Binding along a beta strand of a DUF971 protein

An exposed beta strand poses an awkward chemical problem. Its backbone offers hydrogen bonds, but water can supply those too, so a binder must line up with the strand while also accommodating a mixture of charged and greasy side chains. Our target, a DUF971 domain-containing protein from a Planctomycetota bacterium, presented such a site. Nothing was tested at the bench: all structures and effects on binding came from a model's predictions.

The target sequence was: MSEERTRPTGLEKVDDATIAITWADGKRLLYPVDRLRAKCPCATCVDEMTGAVLVNYDDVRGTGFKKITPVGNYAFQILFSDGHDTGFFTYRRLRGLGEAWAENAEILKEPDSPPQT

The starting minibinder, 64 residues long, was: SEIEITVKELEEFQKKHPEIYEEIKDKLEEAAEKIKAGKVTMIIFLIEFEGQPITIYLDPDDNQ

Folding the sequences together gives this model.
């Protein structure tokens, strides 16, 4: 609750492909939605036994979202446009992703930057 | 708790919840301008008021 870097204060739909989260420390970070879809932490997307990522970004490129719902004090649940809704993105995870992606202009500037394989 | 309002309902929201409104007044007004300008279509505010988490959804007017 008092950890400002991991407490969101607002969320905006910037366009069909991007959301912005404003954090209590004043940072505004951008999140390509299809990148979030590729990073979904649920058991369908990440093997629970090995930690292996089961989702390829090329398979989810262009995915948007239908609804975002806060869950408790710790996560957003995202209903993606492909119907996937089983992933809970903790605020801590979202802060880490947003900071990492902010340092990668290729991720932020293109809705279709999958060739970074 | 959750509160869902449209841009037109901001004055009513201010009257009904003046202490909450004052806490996020500048952000609410900025968000309303973005929605009116068509720059965003959904904004969610997450605040804590009197020890309680409150989620505020700000939507465009008129089922647009």
């Amino acid at each position: 609750m008092s950890e400002e870097r991991t407490r969101p204060t607002g969320l905006e739909k910037v366009d069909d492909a991007t959301i912005a989260i404003t954090w209590a420390d004043g940072k505004r970070l951008l999140y390509p939605v299809d990148r979030l879809r590729a990073k979904c932490p649920c058991a369908t997307c990440v093997d629970e036994m090995t930690g292996a990522v089961l989702v390829n970004y090329d398979d989810v490129r262009g995915t948007g979202f239908k609804k975002i719902t806060p869950v408790g004090n710790y996560a957003f649940q995202i209903l993606f446009s492909d119907g996937h809704d089983t992933g809970f993105f903790t605020y801590r995870r979202l802060r880490g992703l947003g900071e990492a992606w902010a340092e990668n202009a290729e991720i932020l500037k293109e809705p279709d930057s999958p060739p970074q394989t | 708790s959750e509160i869902e309002i449209t841009v037109k309902e901001l004055e009513e929201f201010q009257k009904k919840h003046p202490e909450i409104y004052e806490e996020i007044k500048d952000k609410l007004e900025e968000a309303a301008e973005k929605i009116k300008a068509g720059k965003v279509t959904m904004i969610i505010f997450l605040i804590e008021f009197e020890g309680q988490p409150i989620t505020i959804y700000l939507d465009p007017d008129d089922n647009q």

At the outset, the binder's second strand ran along the target, with backbone hydrogen bonds from binder M42, I44 and L46 to target K13, L11 and T9, respectively. Binder L46 also rested against target P70 and F76. From the second helix, binder K34 formed a salt bridge with target E12, close to the like charge of target R28. Each design mutated the baseline, the best binder up to that point, and was compared with it.

The first design, L46->F, was predicted to be tolerated, with no real gain or loss. Leucine had touched target T9, P70 and F76, but the phenylalanine variant could not be placed with confidence, so the ring's contacts were unknown. The baseline stayed.

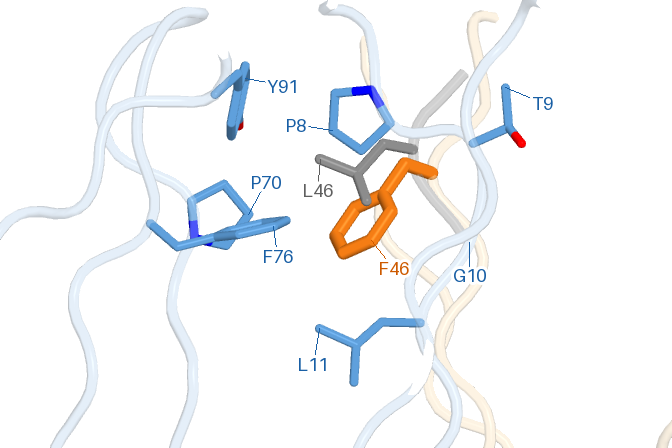
Binder mutation L46->F near target T9, P70 and F76, with the old side chain gray, the new one orange and target residues blue, as in all close-ups. The close-ups each come from a single predicted structure, whose polar contacts are dashed; the text goes by what most predictions agree on, which may be fewer bonds.

K39->L, V40->K and I43->R together made a poorer predicted binder, with no reliable placement. Binder V40, in the loop before the second strand, had leaned on target K13, and I43 on target E12. Positive charges so near K13 may have been unwelcome.

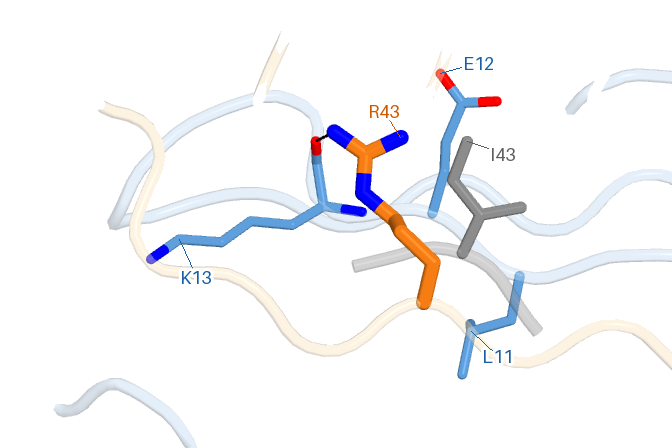
Binder mutation I43->R beside target L11, E12 and K13.

The combination V40->L, I43->V and L46->N was predicted to diminish binding. Its position on the target was uncertain. Asparagine put a polar amide where leucine had met target P70 and F76, a plausible cost, though the mutations were not separated.

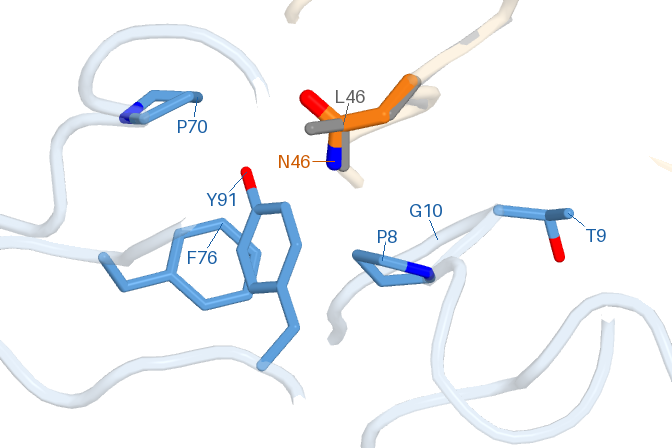
Binder mutation L46->N, laid onto the earlier pose, near target T9, P70 and F76.

I43->V alone was predicted to boost binding greatly, and became the baseline. Both side chains lay against target E12, so the contacts did not explain the gain. Valine keeps the beta branching that suits a strand with one carbon fewer, and perhaps fitted more comfortably.

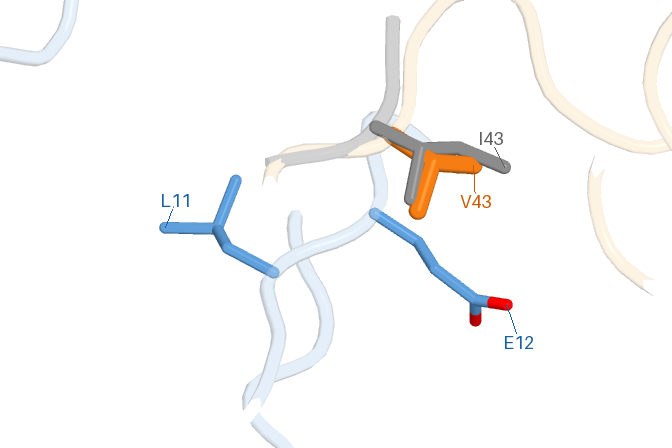
Binder mutation I43->V beside target L11 and E12.

T41->K, L46->F and D62->P gave a better predicted binder and were all carried forward. Binder K41 kept threonine's backbone hydrogen bond to target K13, while adding contact with target K13 and D15 and a salt bridge to D16. Binder F46 retained leucine's contacts and also reached target P8, G10 and L11. Binder P62 had no lasting contact. Meanwhile, binder V40 exchanged target K13 for V14, and binder T55 loosened from target P70. Broader coverage at both ends of the strand probably helped, but no single mutation could take the credit.

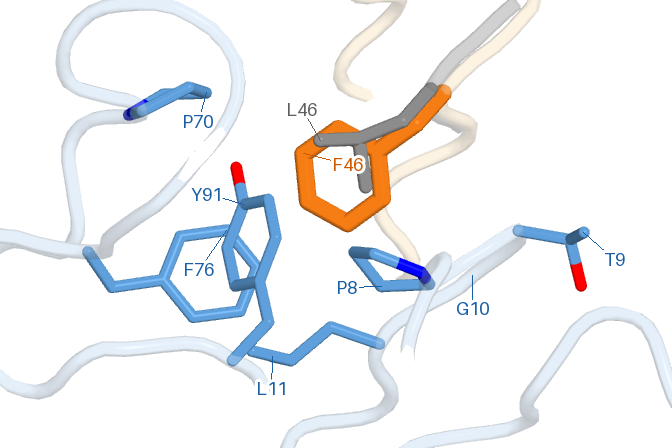
Binder mutation L46->F among target P8, T9, G10, L11, P70 and F76.

K34->Y, V40->W and F46->T were predicted to be severely damaging, and left the binding arrangement unresolved. They removed the charge paired with target E12, enlarged a loop residue beside target V14, and took the ring away from target P70 and F76. Any of these could have mattered.

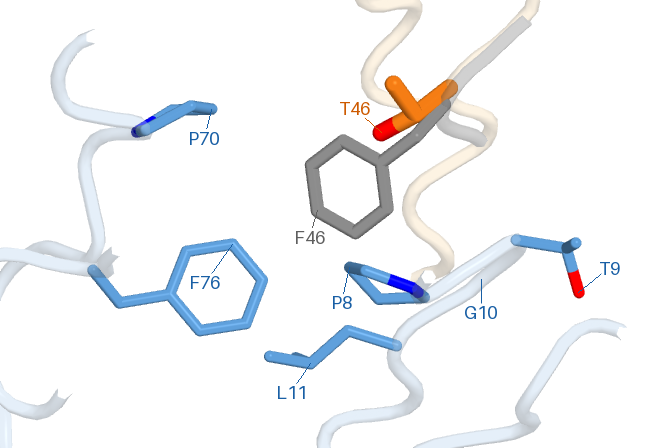
Binder mutation F46->T, laid onto the earlier pose, near target P8, P70 and F76.

With V40->Q, I44->F and Y57->L, the design was a far poorer predicted binder. No dependable complex emerged. Binder I44 had sat against target L11, where a rigid ring might have crowded the paired strands, whereas Y57, on the third strand, had only grazed target I68 and P70.

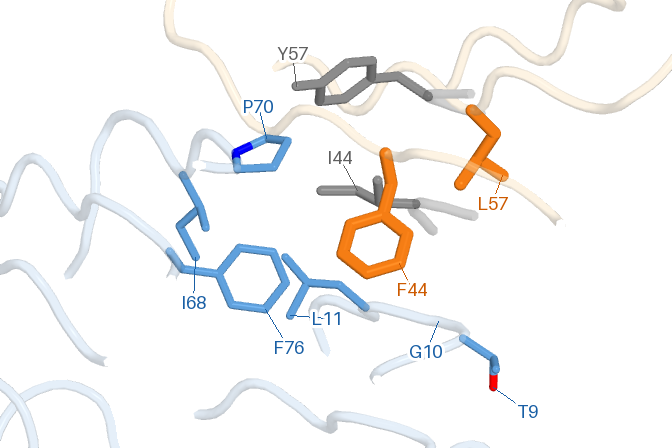
Binder mutations I44->F and Y57->L near target L11, I68 and P70.

K16->Q left predicted binding essentially unchanged and was not kept. Neither residue, in the binder's first helix, made steady contact with the target.

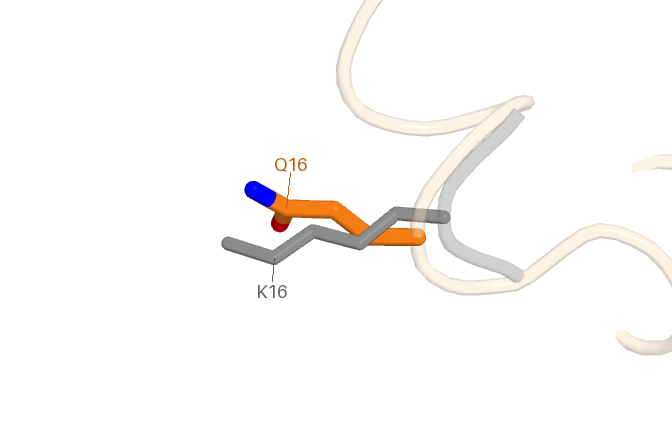
Binder mutation K16->Q, with no target residue close enough to draw.

V40->F, F45->M and T55->N were predicted to diminish binding sharply, and the model could not settle on a placement. Binder F45 had merely brushed target T9 and G10, and T55 target P70. Binder V40 had closer contact, with target E12 and V14, so its enlargement was one suspect.

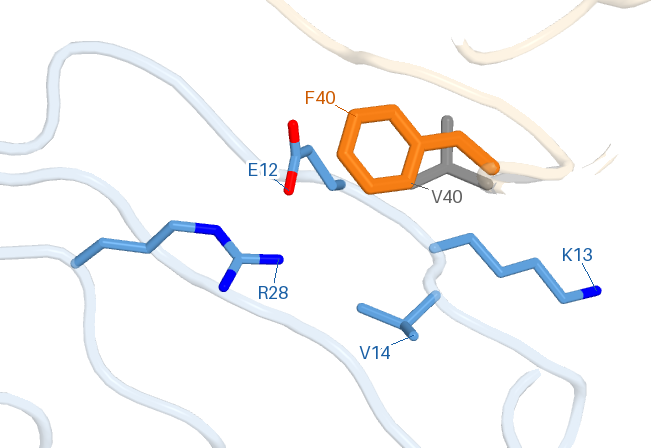
Binder mutation V40->F, laid onto the earlier pose, near target E12, K13, V14 and R28.

V43->F, I44->F and F46->W produced a much poorer predicted binder, again without a trustworthy complex. Every mutation added bulk to the pairing strand, at residues that had met target E12, L11 and the P70 and F76 patch. Together they may have held the backbones apart.

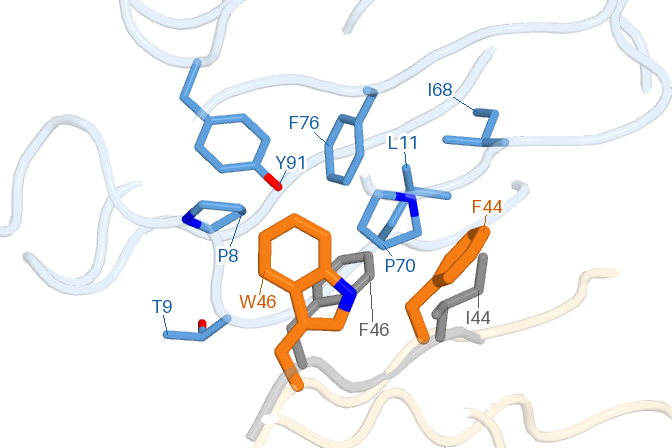
Binder mutations F46->W and I44->F, laid onto the earlier pose, near target L11, P70 and F76.

K41->T, V43->T and F46->I were predicted to be highly damaging. Binder T41 lost the salt bridge to target D16, T43 barely reached target E12, and I46 kept side-chain contact only with target F76. Backbone bonds to target K13 and T9 survived, and binder T55 regained target P70, suggesting that strand pairing needed fuller side-chain support.

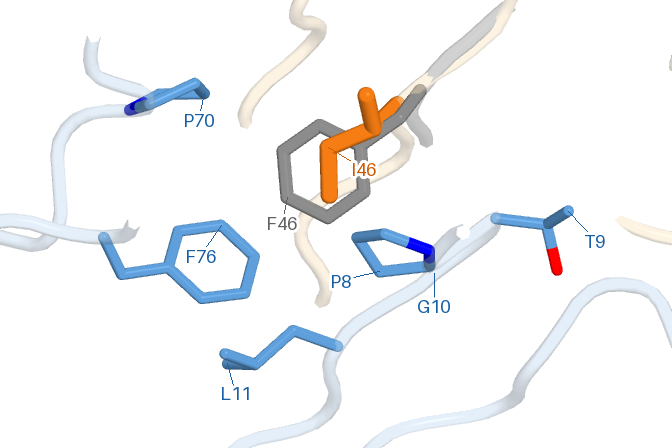
Binder mutation F46->I near target P8, T9, G10, L11, P70 and F76.

The set K41->I, I44->M and F46->D was predicted to diminish binding greatly. The strand slipped along the target: binder I41 now hydrogen-bonded to target L11 instead of K13, and M44 to target T9 instead of L11. Binder D46 left the P70 and F76 patch for a salt bridge with target R7, perhaps because a carboxylate is costly to bury against nonpolar groups.

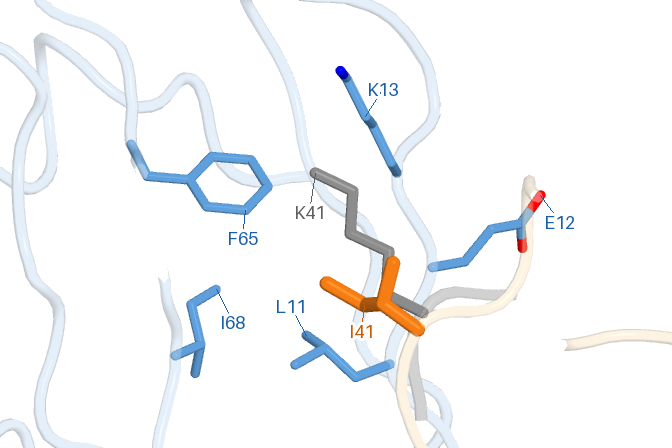
Binder mutation K41->I, with the old binder laid onto the new pose, near target L11, E12, K13 and F65.

K34->L, K39->R and F45->M made a far poorer predicted binder. Leucine could not maintain the salt bridge to target E12, while binder positions 39 and 45 remained marginal contacts. A new bridge from binder E2 to target K67 did not compensate. The lost charge pair was a likely cause, although binder F45 might also have supported the fold.

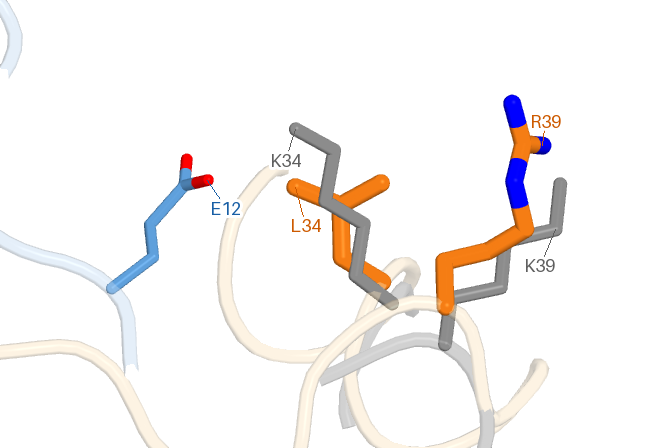
Binder mutations K34->L and K39->R, shown with target E12.

V40->Y on its own was predicted to be very damaging, and no convincing complex was found. Valine had nestled against target E12 and V14. This isolated change suggested little room for a ring, consistent with the earlier designs carrying tryptophan or phenylalanine there.

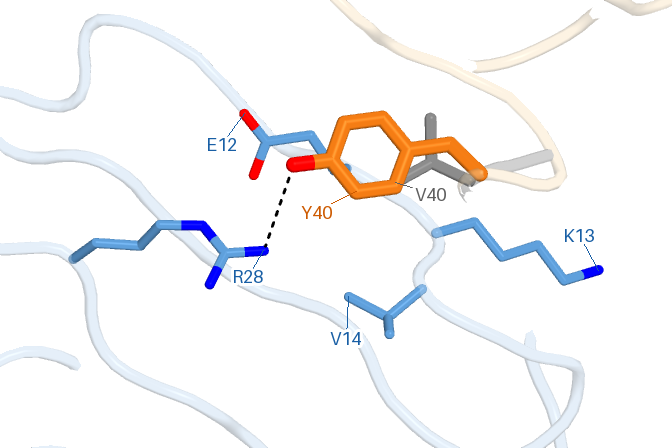
Binder mutation V40->Y near target E12, K13, V14 and R28.

E2->N, H17->Y and K27->R were predicted to be advantageous, and formed the new baseline. None of the old residues had held steady contact with the target, nor did binder N2 or Y17. Binder R27, on the second helix, gained a hydrogen bond to the backbone of target T9. Arginine's long reach and multiple donors suit that role, though its contribution was not isolated.

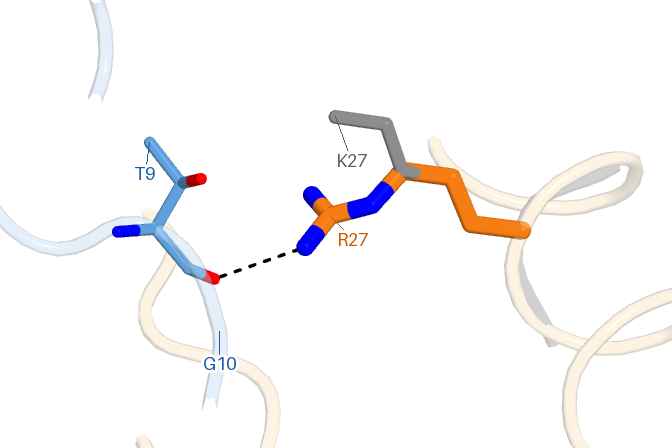
Binder mutation K27->R beside target T9 and G10.

K34->R, K41->H and I44->F were predicted to diminish binding markedly, leaving the placement in doubt. Arginine preserved the charge facing target E12, but histidine shortened the side chain reaching target K13 and D15, and phenylalanine again replaced the residue against target L11.

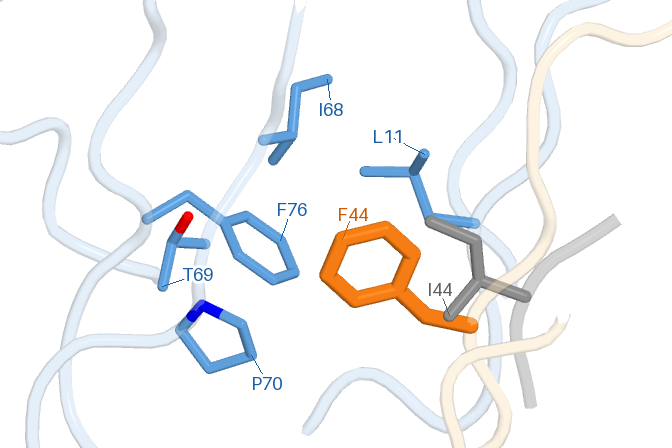
Binder mutation I44->F near target L11, I68, P70 and F76.

T55->H yielded a poorer predicted binder. Histidine pressed against target P70, which threonine had only skimmed, so added contact did not account for the result. Threonine may simply have suited the binder's third strand better.

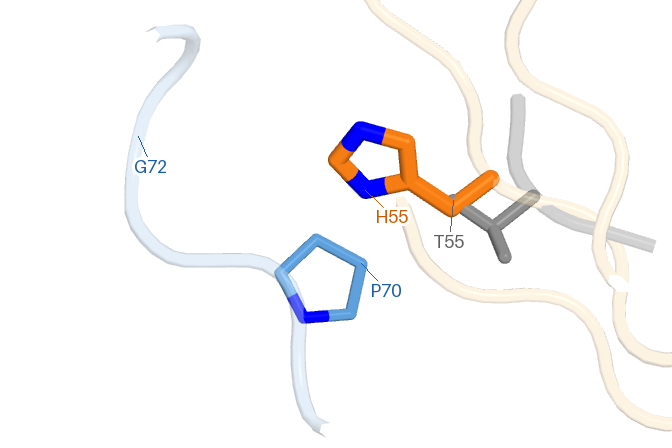
Binder mutation T55->H beside target P70 and G72.

V43->I, F46->L and Y57->F were predicted to be strongly damaging. Contacts changed little: binder I43 still met target E12, L46 lost only target L11, and F57 still grazed target I68 and P70. That hardly explained the size of the drop, but the design did undo the valine substitution that had been so favorable alone.

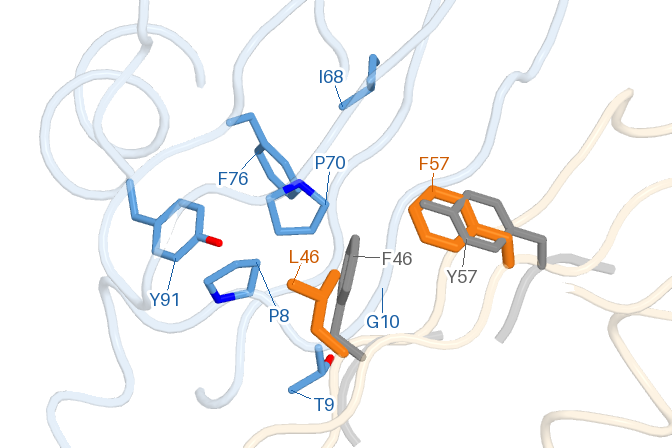
Binder mutations F46->L and Y57->F near target P8, I68, P70 and F76.

The best design overall therefore carried E2->N, H17->Y, K27->R, T41->K, I43->V, L46->F and D62->P. It was a far better predicted binder than the start, with a confidently modelled interface.

Its sequence was: SNIEITVKELEEFQKKYPEIYEEIKDRLEEAAEKIKAGKVKMVIFFIEFEGQPITIYLDPDPNQ

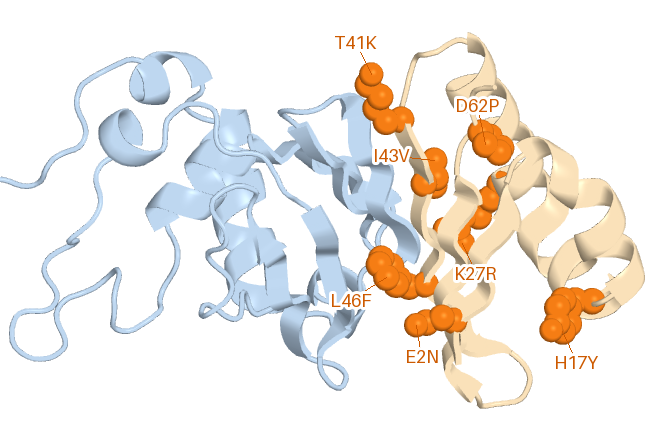
The whole final complex, with the target pale blue, the binder pale orange and side chains that differ from the start as orange spheres.

What, then, did this target want? The predictions favored a binder strand paired with target T9, L11 and K13 through the backbones of binder positions 41, 42, 44 and 46. They favored compact valines at binder 40 and 43, beside target E12, with the evidence from single mutations clearest at these positions. The best design also had methionine at 42 against target K13, isoleucine at 44 against target L11, and phenylalanine at 46 spanning target P8 to L11, P70 and F76.

Around that core, the predictions favored lysine at binder 34 for target E12, lysine at 41 near target D15, and arginine at 27 for the backbone of target T9, although each was changed only alongside other mutations. The bridge from binder K41 to target D16 did not persist in the best design. The predictions argued against a ring at binder 40, isoleucine at 43 and histidine at 55 and, less directly, against phenylalanine at 44, small polar or acidic residues at 46, and loss of the positive charge at 34.